# Mutating an antibody Fv against small nuclear ribonucleoprotein G

A loop phenylalanine, next to a proline, is the landmark of this site on small nuclear ribonucleoprotein G, an Sm protein of the spliceosome.

Target sequence: MAWLPVAEKAPLFPLSRLPRFMDKKLSLKLNGGRHVQGILRGFDPFMNLVIDECVEMATSGQQNNIGMVVIRGNSIIMLEALERV

Starting Fv: VH: EVQLQESGPSLVKPSQTLSLTCSVTGDSVSLNYWSWIRKFPGNKLEYMGYIGYDGKTYYHPSLKSRISITRDTSKNQYYLQLNSVTTEDTATYYCASGGLEVWGAGTTVTVSS VL: DIVLTQSPATLSVTPGDSVSLSCRASQSVDRSLHWYQQKSHESPRLLIKYASTLESGIPSRFSGSGSGTDFTLSINSVETEDFGMYFCQQSEDLPVTFGGGTKLEIK

Modelled complex:
Amino acid sequence: MAWLPVAEKAPLFPLSRLPRFMDKKLSLKLNGGRHVQGILRGFDPFMNLVIDECVEMATSGQQNNIGMVVIRGNSIIMLEALERV
Amino acid sequence: EVQLQESGPSLVKPSQTLSLTCSVTGDSVSLNYWSWIRKFPGNKLEYMGYIGYDGKTYYHPSLKSRISITRDTSKNQYYLQLNSVTTEDTATYYCASGGLEVWGAGTTVTVSS
Amino acid sequence: DIVLTQSPATLSVTPGDSVSLSCRASQSVDRSLHWYQQKSHESPRLLIKYASTLESGIPSRFSGSGSGTDFTLSINSVETEDFGMYFCQQSEDLPVTFGGGTKLEIK
Repeated sequence: MAWLPVAEKAPLFPLSRLPRFMDKKLSLKLNGGRHVQGILRGFDPFMNLVIDECVEMATSGQQNNIGMVVIRGNSIIMLEALERV
Repeated sequence: EVQLQESGPSLVKPSQTLSLTCSVTGDSVSLNYWSWIRKFPGNKLEYMGYIGYDGKTYYHPSLKSRISITRDTSKNQYYLQLNSVTTEDTATYYCASGGLEVWGAGTTVTVSS
Repeated sequence: DIVLTQSPATLSVTPGDSVSLSCRASQSVDRSLHWYQQKSHESPRLLIKYASTLESGIPSRFSGSGSGTDFTLSINSVETEDFGMYFCQQSEDLPVTFGGGTKLEIK
């Protein structure tokens, strides 16, 4: 039985939920209409995230692999878990 | 309904170690970042550092030789230790959640002979 | 360290007035600028996060604007419970830093 993803808005997202998503695949909606997915490897108290195996979903539908990146907390609009936690 | 409360001595002698406890309710110390901040006479705020859910710490560079932040997840508490205090360490000390969303009530510590 | 400069240092107003408080950063903090209220004998209370996002439970008469280096907290129709200190805080770079504060007092 598959679990459905749960989408949560980043500005209202409590920091205490992030540890349960360590090593889980996330989907992030960012400022400027950007959309990325990747594996949460770490975070800091200001919601800056280290995302591994990061893939950017271009508006064209093209997926761009960008590797390990830091996503700034001030850029996150929405965070969604893509894996069961 | 996260709540934080500082406890510890209100008076510490110069050259000694200041030790404070933050008791957390409504959240787990093991699941968040937790900060210490102080406010000096004259309303100047200084961020002191944090401890993460993973036990890793960050310390303000000016305090790095004297500060320690630790936790006890079984008691749902985290702690501040500031060594070798002087009168310039007199301040109100606050604990706060990692992004500084929720603050404790503060405890005033005077460093005096 | 990023220096945050708040002005004015003191703002004296009558309840019902609308006011703006300024925070200027010594270098860009993008939108990682937050506003706090601290009343006498209370702990700081988060009002605005990331320049313009109102924290849950904060009255809508509070609003924030700006990005980069210049930021404004606005209070539309000040109420008697609004008097106290206001601080800005940046989270763009460590160490986290605070402004020197603006005192909002009754005229």

Binder residues are marked HC (heavy chain) or LC (light chain), and all others belong to the target. Numbering is sequential along each chain. Structures and outcomes alike are computed rather than measured, reflecting how a model rates each variant's interface. Each step mutates the baseline, the best design so far.

## Step 1

HC D27K+Y33R+G99Y replaces a tyrosine that lies against target L15, F43, D44 and P45 and hydrogen-bonds to the F43 backbone. HC D27 only grazes S16, and HC G99 grazes L15 and P45.

The calculation disfavors the trio and gives no reliable pose. Losing the ring from a largely nonpolar patch is one plausible cause.

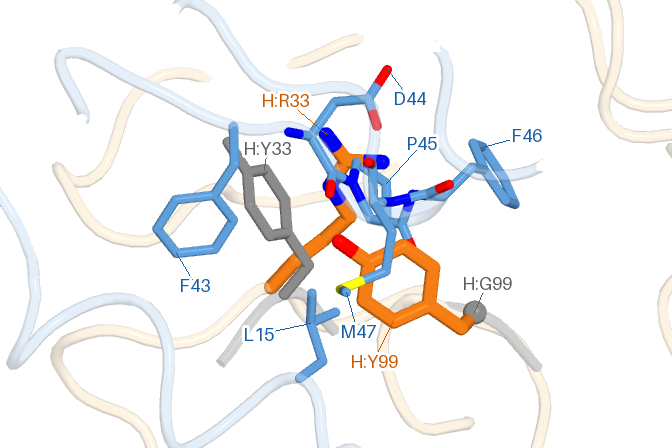
HC Y33R+G99Y overlaid on the baseline pose near target L15, F43 and P45, with old side chains gray, new ones orange and target residues blue. These views use one predicted model apiece and draw its polar contacts as dashes; some don't hold up in repeat predictions, and the text doesn't count them.

## Step 2

HC Y50Q + LC Y50G removes two rings. The HC tyrosine rests on target P45, while the LC tyrosine covers G73 and N74 and hydrogen-bonds to the F46 backbone.

Predicted affinity falls. The variant cannot be placed confidently, but lost aromatic packing is a likely cost.

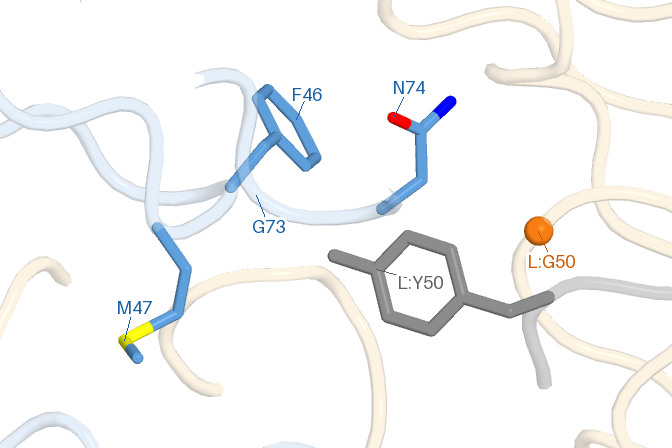
LC Y50G beside target F46, G73 and N74.

## Step 3

HC Y50N+G98K+G99L changes the ring on target P45 and two CDR-H3 glycines that skim L15 and P45, with HC G98 also brushing F46.

The variant scores below the baseline, and its pose is uncertain. The glycine positions may lack room for long side chains, though the missing ring could also matter.

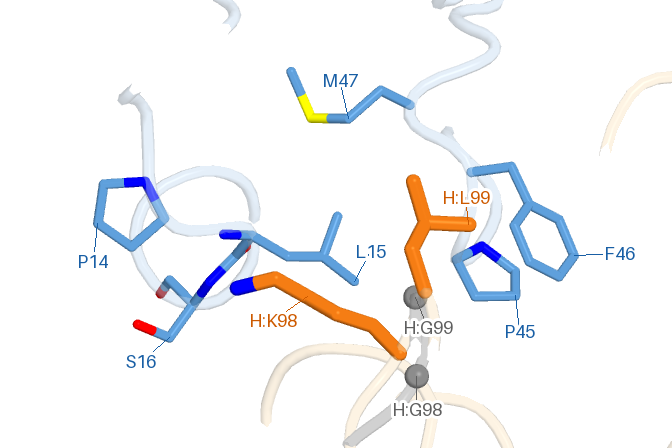
HC G98K+G99L overlaid on the baseline pose near target L15, P45 and F46.

## Step 4

HC Y53V + LC D30H alters a tyrosine lying on target P19 and F43 and an aspartate that just reaches N74.

The pair is expected to hurt binding. No dependable pose emerges; valine may be too short to span P19 and F43.

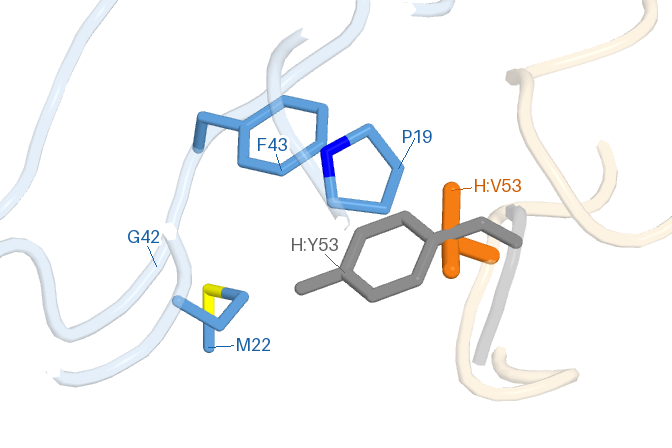
HC Y53V overlaid on the baseline pose near target P19 and F43.

## Step 5

HC G98Y + LC Y50H enlarges the glycine near target L15, P45 and F46 and shrinks the ring bonded to the F46 backbone.

This is predicted to weaken binding. With the new contacts unresolved, crowding in CDR-H3 and a lost hydrogen bond are both candidates.

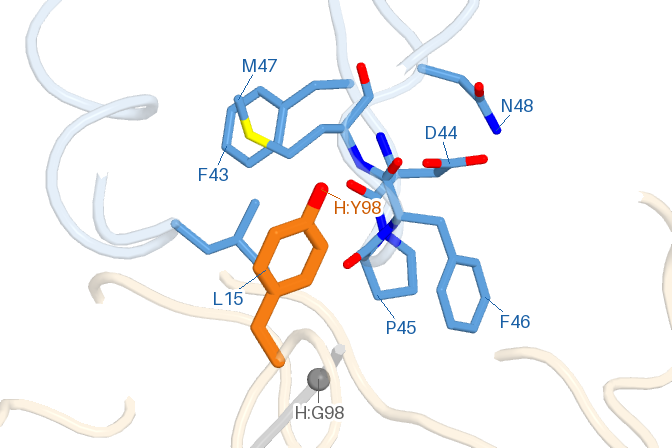
HC G98Y overlaid on the baseline pose near target L15, P45 and F46.

## Step 6

HC D54N + LC S91G changes an aspartate with no steady target contact and a serine that sits against F46.

The pair scores below the baseline, without a trustworthy pose. Glycine may leave F46 less covered or loosen CDR-L3.

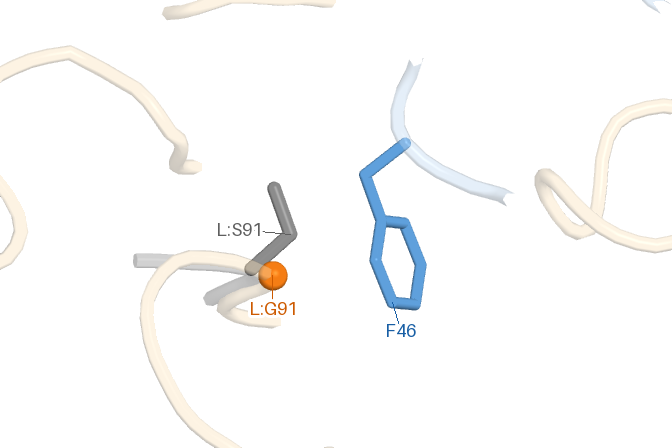
LC S91G beside target F46.

## Step 7

LC S91H changes only that serine against target F46.

Predicted affinity rises, and the variant becomes the baseline. Histidine also contacts F46, while LC R31 loses its hydrogen bond to the N74 backbone. The imidazole probably offers the phenyl ring a broader surface than serine does.

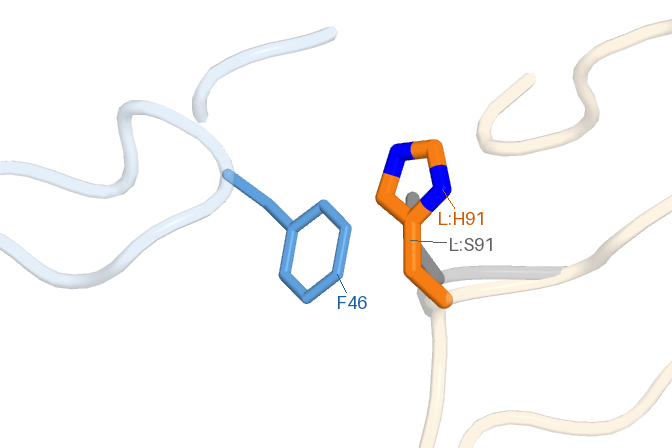
LC S91H beside target F46.

## Step 8

HC Y33F+Y50F + LC H91N strips the hydroxyls from two tyrosines on target P45, the first also bonded to the F43 backbone, and replaces the histidine on F46.

The calculation disfavors the combination and leaves its pose unsettled. Both HC rings survive, so the lost histidine is a suspect, though the hydroxyls may contribute.

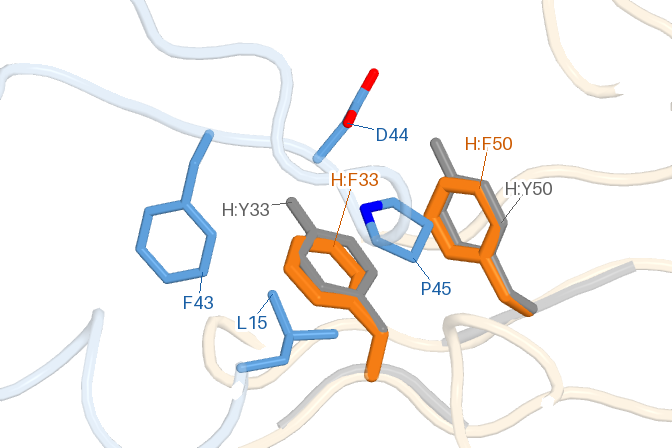
HC Y33F+Y50F beside target L15, F43, D44 and P45.

## Step 9

HC Y33W+G98R enlarges both the tyrosine over target L15 and F43 to P45 and the glycine skimming L15, P45 and F46.

Predicted affinity falls sharply. There is no reliable pose, but two bulky side chains may overfill the space around L15 and P45.

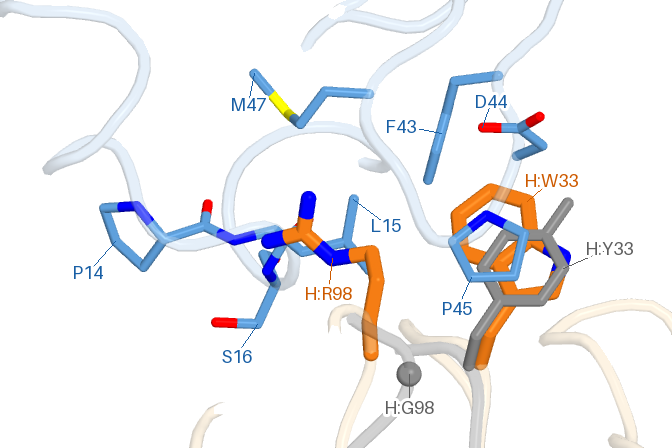
HC Y33W+G98R overlaid on the baseline pose near target L15, F43 and P45.

## Step 10

HC Y33F + LC S32D changes two hydrogen-bonding residues, whose partners are the target F43 backbone and N74, respectively.

The variant scores about level with the baseline and is not kept. Phenylalanine retains the packing without the hydrogen bond. Aspartate bonds to and presses against N74, and adds a salt bridge to R72. The effects may both be small, or they may cancel.

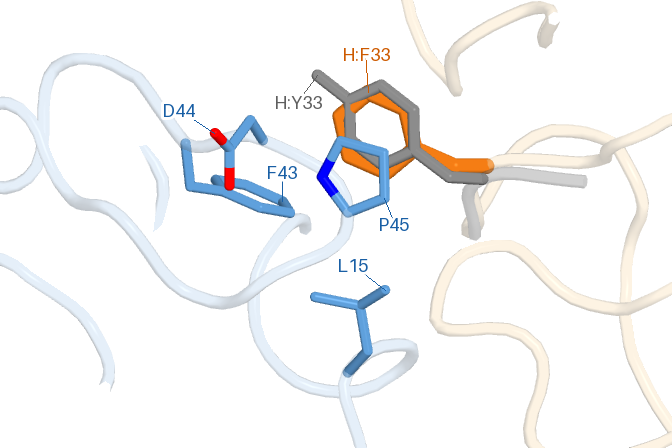
HC Y33F beside target L15, F43, D44 and P45.

## Step 11

HC G98Y + LC Y50H+T53Q repeats the mutations of step 5 and also replaces a threonine on target P11, a residue LC Y50 now touches too.

This scores far below the baseline, with no credible pose. Crowding near L15 and P45 may compound poorer coverage of P11.

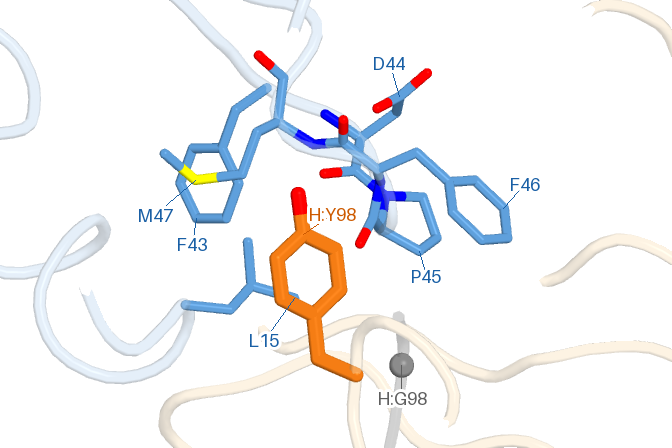
HC G98Y overlaid on the baseline pose near target L15, P45 and F46.

## Step 12

LC H91Q exchanges the histidine on target F46 for a flexible amide.

The mutation is predicted to weaken binding. Although its contacts are uncertain, this single change suggests that F46 prefers a flat ring to a merely polar group of similar size.

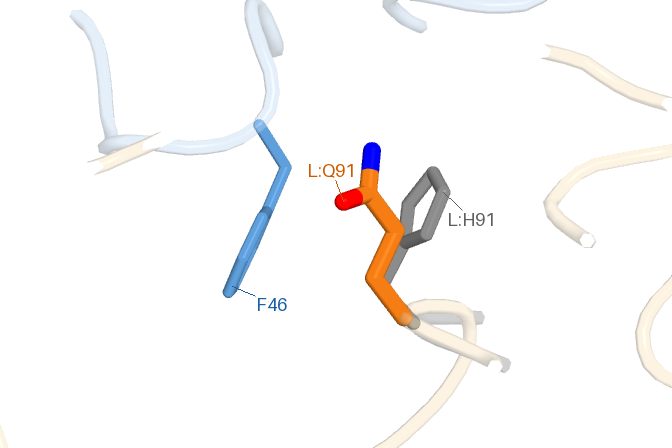
LC H91Q beside target F46.

## Step 13

HC Y33F+Y53W removes the hydroxyl bonded to the target F43 backbone and enlarges the ring on P19 and F43.

The calculation favors the pair, and both carry forward. HC F33 keeps its packing partners, and HC W53 reaches M22 as well as P19 and F43. The indole's wider nonpolar contact is a likely reason, though neither mutation is tested alone.

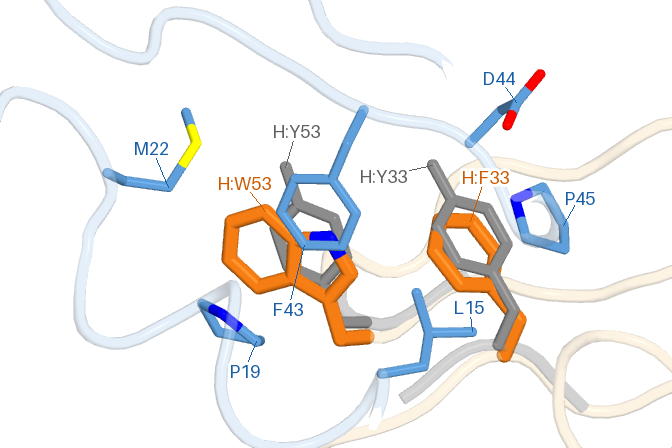
HC Y33F+Y53W beside target L15, P19, M22 and F43.

## Step 14

HC L31M replaces a leucine in glancing contact with target S16 and P19.

Predicted affinity is essentially unchanged, so the baseline stays. Methionine settles against P19, apparently adding little.

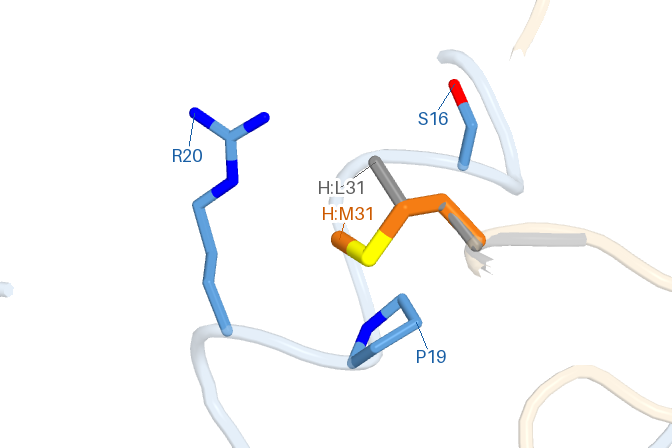
HC L31M beside target S16, P19 and R20.

## Step 15

HC L31F+N32S changes the same leucine and the neighboring asparagine, which rests on target S16.

Together they are expected to hurt binding. Both new residues lie against S16, so the contacts do not clearly explain the drop.

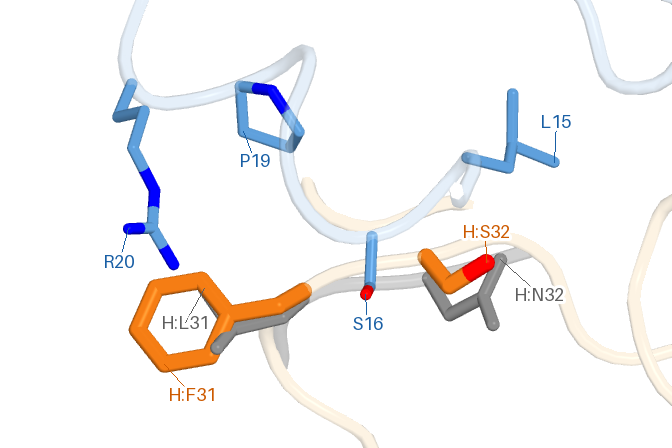
HC L31F+N32S beside target S16 and P19.

## Step 16

HC G99V + LC K49R alters a glycine brushing target L15, P45 and F46 and a framework lysine hydrogen-bonded to the P11 backbone.

The variant scores below the baseline. Arginine keeps the bond, and valine only grazes L15 and P45. Elsewhere, LC T53 gains contact with L12 and LC E92 bonds to N74. These contacts do not account for the loss; valine might strain CDR-H3.

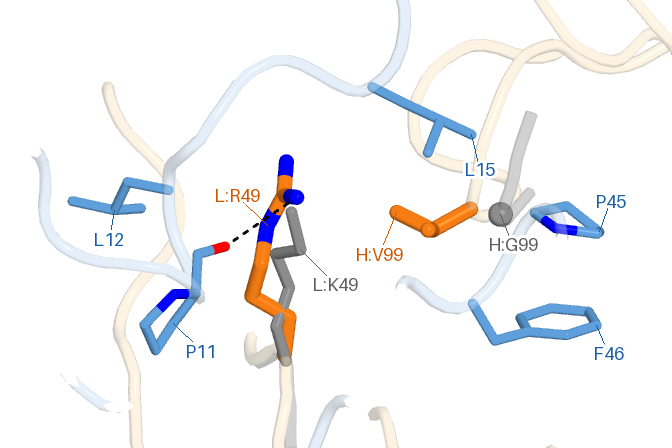
HC G99V + LC K49R beside target P11, L15 and P45.

## Step 17

HC L31M + LC Y50W+T53W revisits the leucine near target S16 and P19 and changes two CDR-L2 residues on P11. The tyrosine also covers G73 and N74 and bonds to the F46 backbone.

The trio is predicted to strengthen binding and joins the baseline. LC W50 lies on P11 and N74 without the backbone bond, and LC W53 spans K9, P11 and L12. HC M31 meets P19, and LC E92 gains a hydrogen bond to N74. Since HC L31M alone is neutral, the gain probably involves one or both tryptophans, whose flat faces suit a proline.

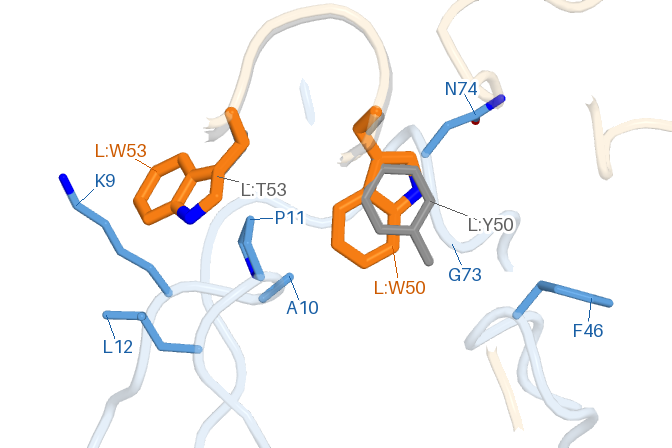
LC Y50W+T53W beside target K9, P11, L12 and N74.

## Step 18

LC D30Y+D93E replaces two aspartates, the first just reaching target N74 and the second without a steady contact.

Predicted affinity rises, and both are kept. LC Y30 lies against N74, while LC E93 still has no stable partner. The ring's added contact is the likelier cause, but the two mutations are not separated.

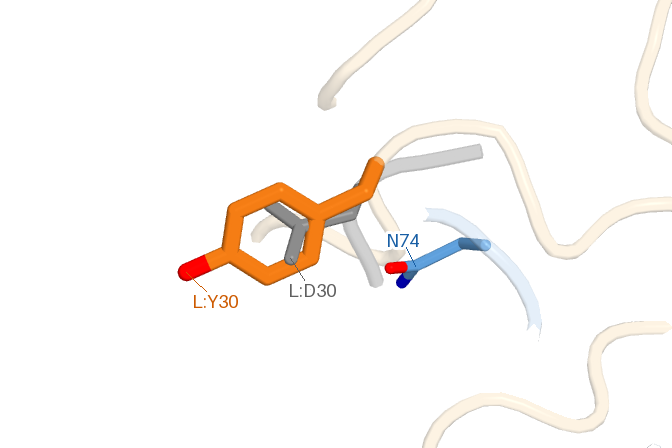
LC D30Y beside target N74.

## The final design

Step 18 gives the best design, carrying HC L31M+Y33F+Y53W and LC D30Y+Y50W+T53W+S91H+D93E. It scores far above the start, and its predicted interface is moderately confident.

Final Fv: VH: EVQLQESGPSLVKPSQTLSLTCSVTGDSVSMNFWSWIRKFPGNKLEYMGYIGWDGKTYYHPSLKSRISITRDTSKNQYYLQLNSVTTEDTATYYCASGGLEVWGAGTTVTVSS VL: DIVLTQSPATLSVTPGDSVSLSCRASQSVYRSLHWYQQKSHESPRLLIKWASWLESGIPSRFSGSGSGTDFTLSINSVETEDFGMYFCQQHEELPVTFGGGTKLEIK

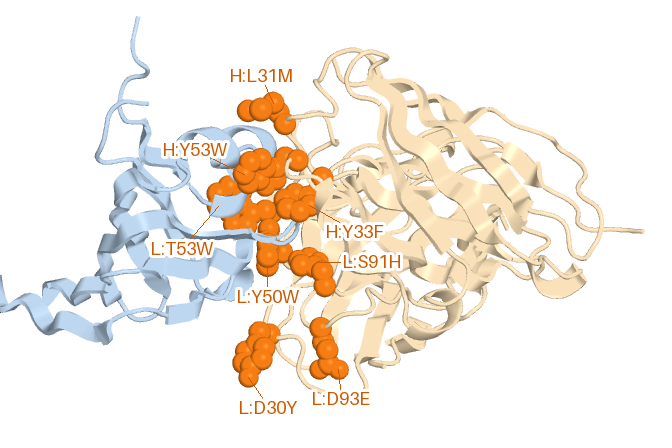
The final complex, with the target pale blue, the binder pale orange and side chains that differ from the start as orange spheres.

## What this target wants

The predictions favor aromatic coverage of the target's prolines and phenylalanines. The clearest case is histidine at LC 91, which meets F46 alongside LC V96 and outscores both serine and glutamine. Phenylalanine or tyrosine at HC 33 covers L15 and F43 to P45, with HC Y50 also on P45. Combined mutations support tryptophan at HC 53 for P19, M22 and F43, tryptophans at LC 50 and 53 around P11, and tyrosine at LC 30 on N74.

Polar contacts complete the modelled interface: LC E92 pairs with R72, LC S32 and LC E92 bond to N74, and LC K49 bonds to the P11 backbone.

The predictions argue against trading interface rings for small or nonaromatic polar side chains. They also favor leaving HC G98 and HC G99 alone: every variant that enlarges either is disfavored, although each carries other mutations too.